Minibinder variants against a xyloglucan endotransglucosylase/hydrolase

Target, a xyloglucan endotransglucosylase/hydrolase from Mesangiospermae: MALFLFAILVLMAPSSNAYWPPSPGYWPSSKFSSMSFYKGFRNLWGPQHQSLDQNALTIWLDRTSGSGFKSVRPFRSGYFGASIKVQPGYTAGVITAFYLSNNEAHPGFHDEVDIEFLGTTFGKPYTLQTNVYIRGSGDGRIIGREMKFHLWFDPTKDFHHYAILWSPKEIIFLVDDVPIRRYPRKSGATFPLRPMWLYGSIWDASSWATEDGKYKADYKYQPFVAKYSNFKASGCSAYAPRWCHPVSASPYRSGGLTRQQNRAMRWVQRYLMVYNYCQDPKRDHSLTPECWG

Starting minibinder, 83 residues: DEAKMTHAQRELLDRLKHALSFLEDIENPDDITDEFLDRAEDAINDFERYGGRMSRKQQEILDRAKAVLRIRRRQVRRRNRRR

Here is the predicted structure of the unmutated complex.
Amino acid sequence: MALFLFAILVLMAPSSNAYWPPSPGYWPSSKFSSMSFYKGFRNLWGPQHQSLDQNALTIWLDRTSGSGFKSVRPFRSGYFGASIKVQPGYTAGVITAFYLSNNEAHPGFHDEVDIEFLGTTFGKPYTLQTNVYIRGSGDGRIIGREMKFHLWFDPTKDFHHYAILWSPKEIIFLVDDVPIRRYPRKSGATFPLRPMWLYGSIWDASSWATEDGKYKADYKYQPFVAKYSNFKASGCSAYAPRWCHPVSASPYRSGGLTRQQNRAMRWVQRYLMVYNYCQDPKRDHSLTPECWG
Amino acid sequence: DEAKMTHAQRELLDRLKHALSFLEDIENPDDITDEFLDRAEDAINDFERYGGRMSRKQQEILDRAKAVLRIRRRQVRRRNRRR
Repeated sequence: MALFLFAILVLMAPSSNAYWPPSPGYWPSSKFSSMSFYKGFRNLWGPQHQSLDQNALTIWLDRTSGSGFKSVRPFRSGYFGASIKVQPGYTAGVITAFYLSNNEAHPGFHDEVDIEFLGTTFGKPYTLQTNVYIRGSGDGRIIGREMKFHLWFDPTKDFHHYAILWSPKEIIFLVDDVPIRRYPRKSGATFPLRPMWLYGSIWDASSWATEDGKYKADYKYQPFVAKYSNFKASGCSAYAPRWCHPVSASPYRSGGLTRQQNRAMRWVQRYLMVYNYCQDPKRDHSLTPECWG
Repeated sequence: DEAKMTHAQRELLDRLKHALSFLEDIENPDDITDEFLDRAEDAINDFERYGGRMSRKQQEILDRAKAVLRIRRRQVRRRNRRR
């Protein structure tokens, strides 16, 4: 009796959840108000493939066009979030994106911070790509800083919240308030410091997005639809007074993550990260010194 | 060449390629609207302004897109006079 009950209790002992990350213990999304789309954003391109109802923006790609939107103003720091739901089924080649960029102000040498949903084939999971570019130009000094993840949920079934925290000290990528990547500022040469606008889009990246372009968009499955809601863009505009203080993704005003947030982030990176540019032996790591130092 | 571009630059190039492919593939000018032509022109202008340093291939795509747009605008004007 006692040995049997002990063996049952040992087998039922609490352990790490192998299906989703441990709680981060802090929910940055709850600290920032959502806004209506037209208060903070406008269409940038493909306006006939954008529709807004009371709660959600819908954009889509078909054979004629994708669509994109941008924030009405630039920021020098902030929390940038949206709830996003992506197209199920065959979506190879298609990218749904949510990103910061100053390409319109600095063409050829701009900064960029990306969240990208890389489309997929039937029966395969989406890949979420995070990326950072600093003063890119297309002259061979453009170095992507990708980390790619699978998700602990199906992003086609429901809205989930995706966010970028960008401050002078760090960039933190979050999914449902779980940090998935922290990119600390190690030098001005490897960190985006100039003002950026916030963008979202859906478009055809068949040349590279899915298995390096092996699988391309198939427009028999059009339209490819993405939905955004619960928009958040809170922080210091580019025009804010110098005493505007950057926001944080943790209880620490000076930046960084709590021990509990770091535990959740390490879990995601251990079990769900499928690519890290710092660990890729094919990369020229002299061009990405933040990896080694 | 696209491996040497950021996401934002590749998005602009894709917008241009998508518009060009559509404009070239339409066989009946009655299927083309002035709105599509305006969006194609926006894709051309945005790529030219914000696409960064163009490779030779990218310049050829841009020049081709401009040429096809002029042809399609002429076709649409002729159709509209018939109405």

The target site spans strands carrying aromatic W45, Y99, Y133 and W203 and acidic E112, D114 and E116, bordered by loops bearing R63 to S65, H110 and W208. The binder lays its first helix along this surface, with further contacts from its second helix and N-terminal loop. All structures and effects on binding here are computational predictions, not measurements. Mutated positions always belong to the binder.

The first candidate changes T to E at position 6. In the N-terminal loop, T6 hydrogen-bonds to target H110 and E112 and rests against H110, Y133 and I142. The mutation is strongly disfavored by the calculation, and no reliable complex emerges. A longer, negative side chain probably fits poorly beside target E112.

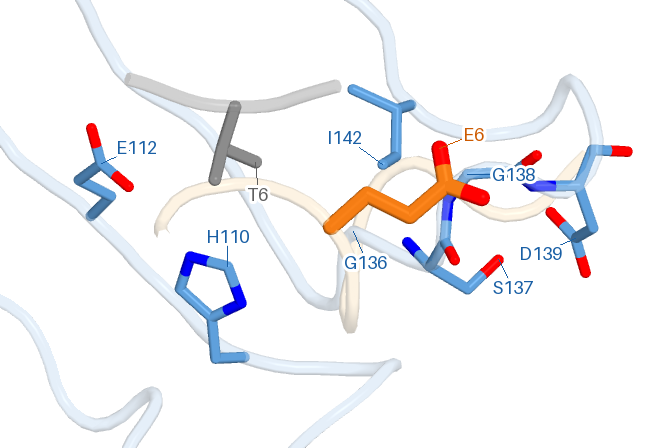
T to E at position 6, overlaid on the reference pose near target H110, E112 and I142, with the old side chain gray, the new one orange and target residues blue. Throughout, dashed lines are the polar contacts of just the one model drawn; only those that persist from model to model count as bonds in the text.

Next is L to F at position 12, where the first-helix leucine only grazes target N103. The calculation disfavors it. F12 makes the same marginal contact, so the contacts do not explain the loss.

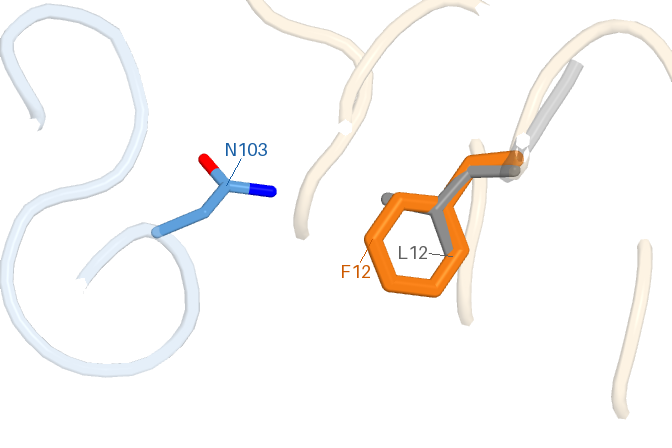
L to F at position 12, beside target N103.

D to R at position 14 reverses a charge in the first helix. D14 lies against target W203 and D204, hydrogen-bonding to the D204 backbone while close to its negative charge. This candidate is disfavored. The binder adopts a different pose, with R14 forming a salt bridge to target D158 and hydrogen bonds to H160 and the F159 backbone. The long arginine may be hard to accommodate in the original arrangement.

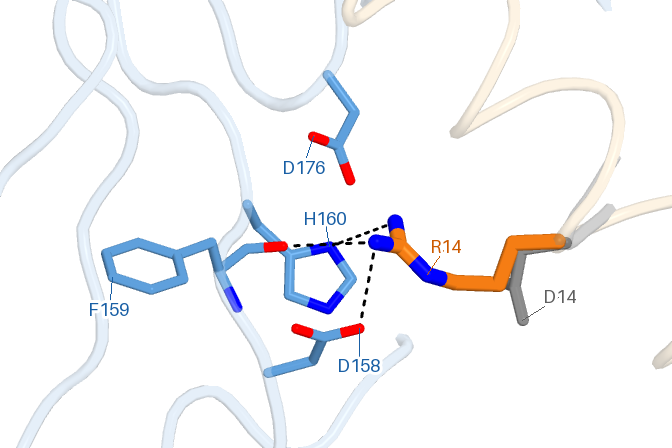
D to R at position 14, with the old binder overlaid on the new pose near target D158, F159 and H160.

Two first-helix mutations come together, R to M at position 15 and H to D at position 18. R15 leans on target W45, while H18 contacts target R63 to S65 and hydrogen-bonds to the backbone of D62 and R63. The calculation strongly disfavors the pair and cannot place the binder with confidence. Losing the histidine's loop contacts could contribute, but the two effects cannot be separated.

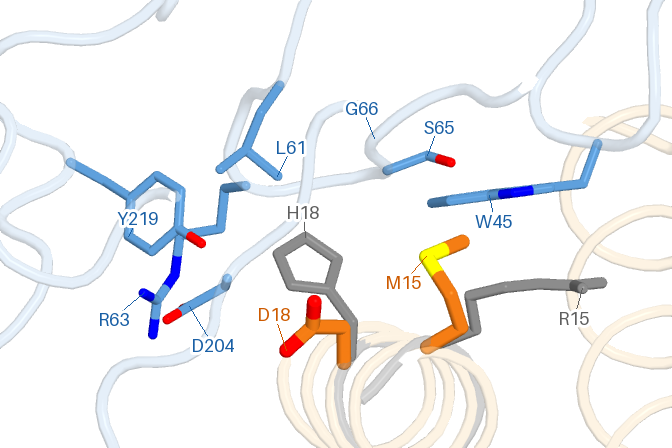
R to M at position 15 and H to D at position 18, overlaid on the reference pose near target W45, R63 and D204.

E to V at position 11 replaces a first-helix glutamate that hydrogen-bonds to target W45, Y99, S201 and W203. The change is disfavored. V11 still touches both tryptophans but makes none of those bonds, suggesting that nonpolar contact alone is a poor substitute.

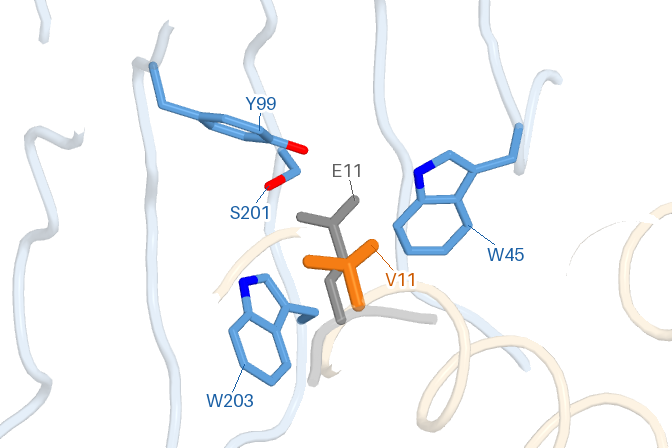
E to V at position 11, among target W45, Y99, S201 and W203.

In the second helix, R to I at position 39 replaces a side chain resting on target Q48. The calculation favors this candidate, and it succeeds the starting design as the reference. I39 sits against target S65, where a compact nonpolar group may fit better. Elsewhere, binder H18 loses contact with target T64, and binder D14 no longer sits close to target D204, which may ease repulsion.

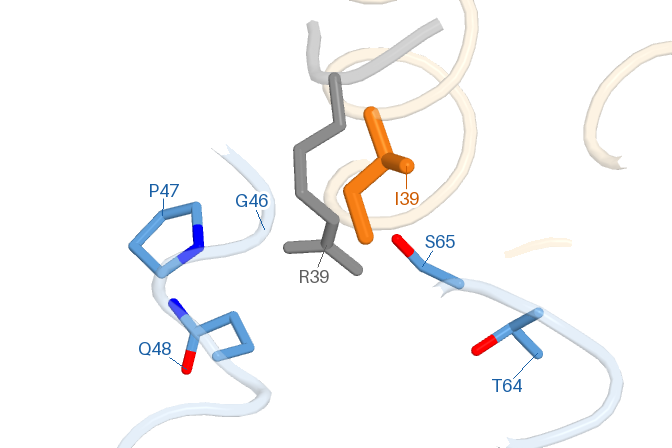
R to I at position 39, near target Q48, T64 and S65.

With I39 carried forward, a candidate combines E to K at position 2 and H to S at position 18. E2, in the N-terminal loop, hydrogen-bonds to target S207. H18 bonds to the backbone of target D62 and R63 and touches R63 and Y219. The combination is strongly disfavored. K2 reaches target W208 and the S207 backbone and forms a salt bridge with D212, while S18 merely brushes target D204. Serine is probably too short to hold the loop, though neither mutation is tested alone.

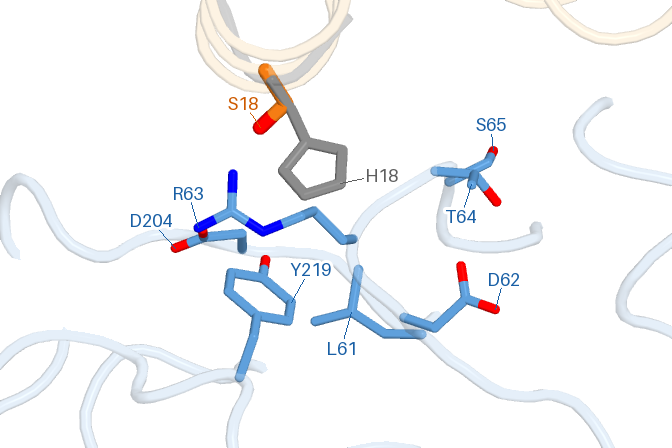
H to S at position 18, near target D62, R63, D204 and Y219.

A to Y at position 8 enlarges a first-helix residue whose backbone hydrogen-bonds to target E112. The calculation disfavors the tyrosine. Y8 keeps that bond and adds contact with target Y99, N103 and Y199, so the contacts give no clear cause. The rigid ring may sit awkwardly in this partly polar space.

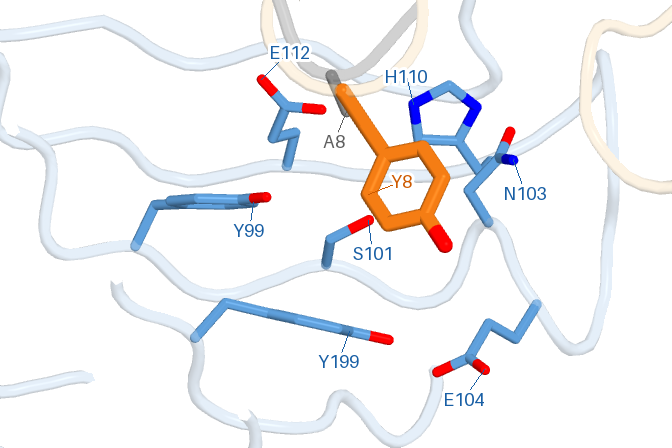
A to Y at position 8, near target Y99, N103, E112 and Y199.

Another candidate pairs E to Q at position 2 with E to D at position 11. E2 bonds to target S207, and E11 in this reference bonds to target W45, Y99 and S201. The pair is strongly disfavored, leaving the binder's placement uncertain. Aspartate keeps the charge but may not reach the glutamate's partners, and an effect from position 2 cannot be excluded.

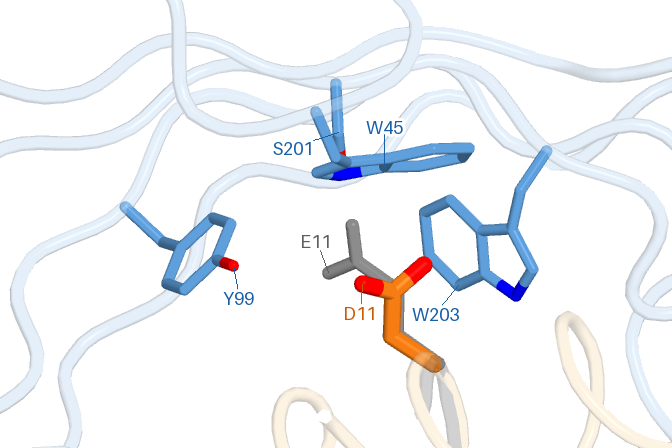
E to D at position 11, among target W45, Y99, S201 and W203.

R to H at position 15 comes with F to M at position 22, farther along the first helix. The original residues lie against target W45 and T64, respectively. The calculation strongly disfavors this candidate and yields no dependable pose. Either contact may rely on the original side chain's shape.

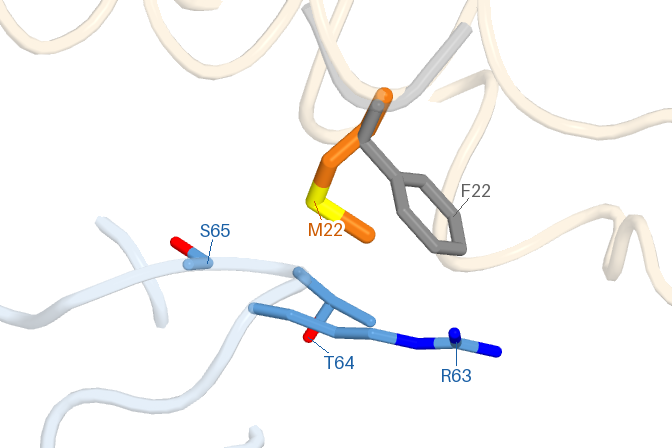
F to M at position 22, overlaid on the reference pose near target R63, T64 and S65.

T to S at position 6 and R to Q at position 15 alter a threonine engaging target H110, E112 and Y133 and the arginine on target W45. Together they are strongly disfavored, again without a trustworthy complex. Serine retains a hydroxyl, so the missing threonine methyl, the lost arginine or both may be responsible.

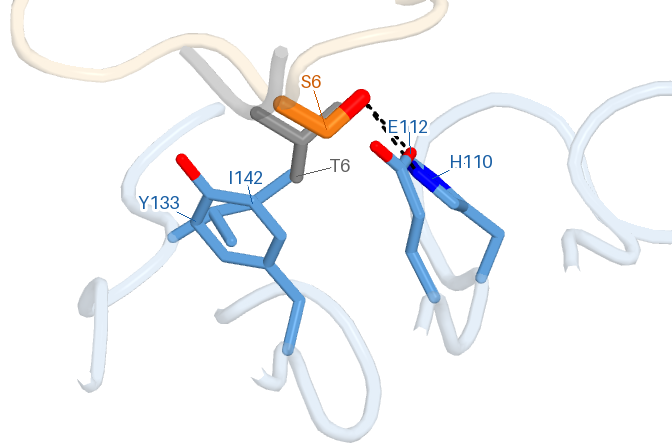
T to S at position 6, near target H110, E112 and Y133.

D to G at position 14 removes a side chain that now touches target W203 and hydrogen-bonds to W208. The mutation is favored by the calculation and joins I39 in the reference. G14 only skims target W203 and D204. Given the arginine result, this spot may prefer minimal bulk, and removing an acid from the region of D204 may also help.

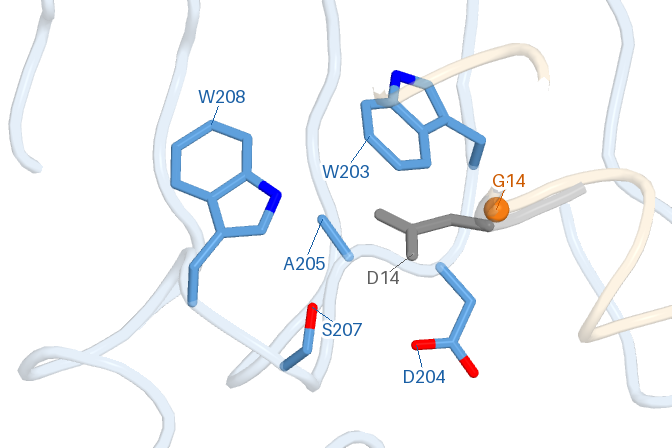
D to G at position 14, near target W203, D204 and W208.

On that background come A to R at position 8 and G to I at position 51. A8 touches target N103 and bonds through its backbone to E112, while the loop residue G51 has no persistent target contact. The calculation favors the pair, and both enter the reference. R8 keeps the backbone bond, lies against target Y99 and N103 and hydrogen-bonds to N103, whereas I51 just grazes target G108. Binder H7 trades a hydrogen bond with target E116 for one with W203, and binder H18 gains one with target Y219. A flexible, polar arginine may fit where tyrosine does not, but neither mutation can be credited alone.

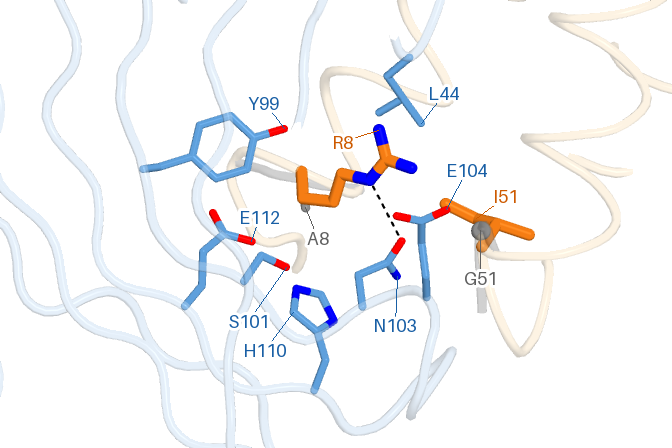
A to R at position 8 and G to I at position 51, with target Y99, N103 and E112.

H to Q at position 18 replaces the histidine bonded to target Y219 and the backbone of D62 and R63. The calculation is essentially indifferent, and the reference keeps H18. Q18 preserves those hydrogen bonds, though not the ring's packing, and binder H7 gains contact with target D114. Reach and hydrogen bonding appear to matter more here than the ring.

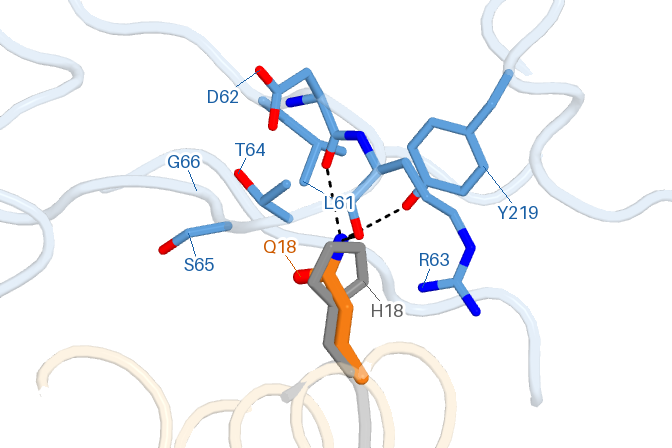
H to Q at position 18, near target D62, R63 and Y219.

R to V at position 49 changes a second-helix residue in glancing contact with target P107. It is neither favored nor disfavored, so R49 stays. V49 is equally peripheral, which probably explains the tolerance.

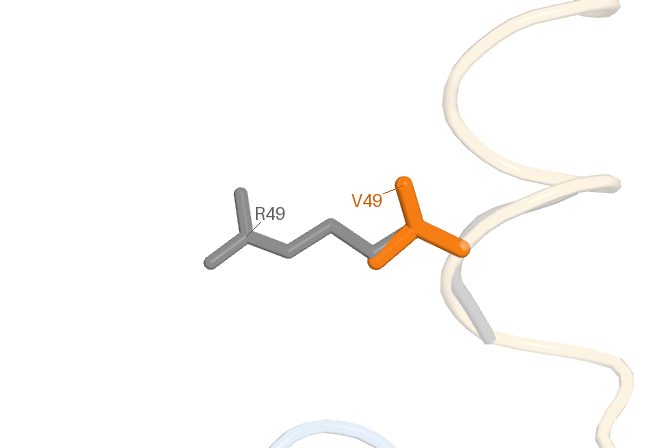
R to V at position 49, with no target residue close enough to be drawn.

R to I at position 10 is combined with R to I at position 49. R10, in the first helix, lies against target W203 and W208, while R49 brushes target P107. This candidate is strongly disfavored by the calculation. Both isoleucines retain those contacts, but binder M5 loses its backbone bond to target Y133. Binder H7 gives up its contact with target Y99 and its bond to W203, instead bonding to E116 and Y133 and touching W208. Since valine is tolerated at position 49, losing R10 is the likelier cause, perhaps because arginine can make cation–π interactions with tryptophan.

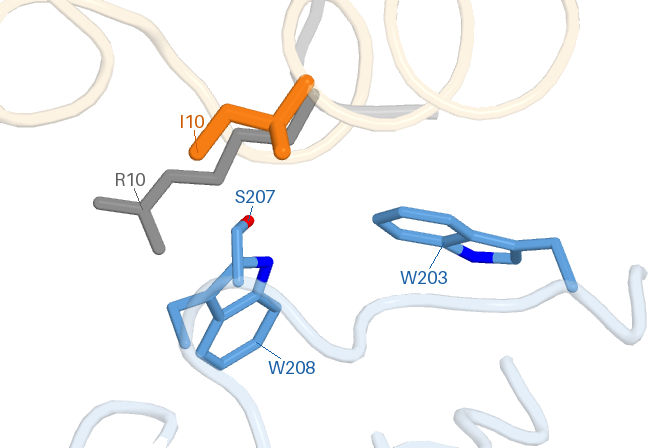
R to I at position 10, near target W203, S207 and W208.

F to N at position 36 replaces a second-helix ring resting on target T64. The calculation rates it about level with the reference, which keeps F36. N36 hardly reaches T64, and binder Y50 gains a hydrogen bond to target E104. The ring's contact seems dispensable, or its loss is offset.

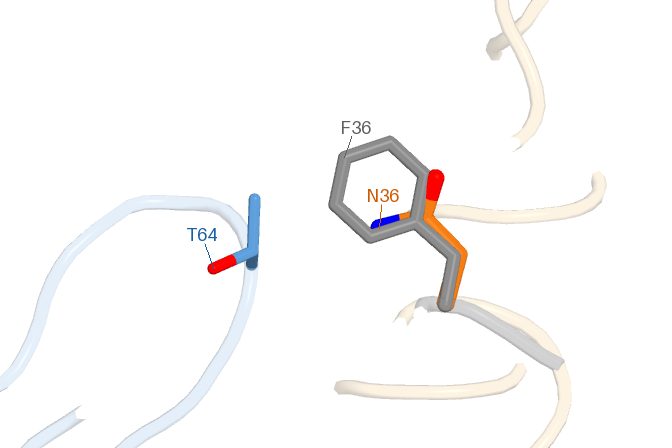
F to N at position 36, beside target T64.

The best design overall carries R8, G14, I39 and I51. It is strongly favored over the start and has a confidently predicted interface.

Final sequence: DEAKMTHRQRELLGRLKHALSFLEDIENPDDITDEFLDIAEDAINDFERYIGRMSRKQQEILDRAKAVLRIRRRQVRRRNRRR

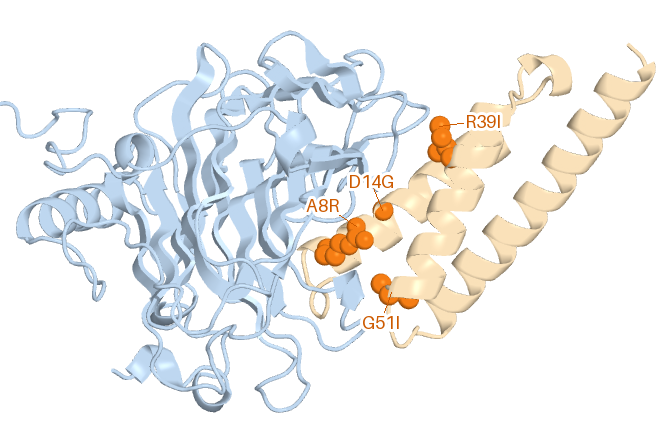
The final complex, with the target pale blue, the binder pale orange and side chains that differ from the start shown as orange spheres.

For this target, the predictions favor an interface carried by the binder's first helix and the loop before it. They favor a small hydroxyl-bearing T6 beside target H110 and E112, and a glutamate at position 11 that reaches target Y99 and S201. Position 18 suits histidine or glutamine, both able to bond to the backbone of target D62 and R63. Arginines at positions 10 and 15 appear to suit the target's tryptophans, although that evidence comes from paired mutations. Binder H7 is central but is never varied.

Around this core, the predictions prefer glycine at position 14, nonpolar isoleucine at 39, and R8 together with I51, while positions 36 and 49 tolerate the single changes tried. They argue against glutamate at 6, tyrosine at 8, valine at 11, phenylalanine at 12 and arginine at 14, and, less directly, against aspartate at 11 and short side chains at 18.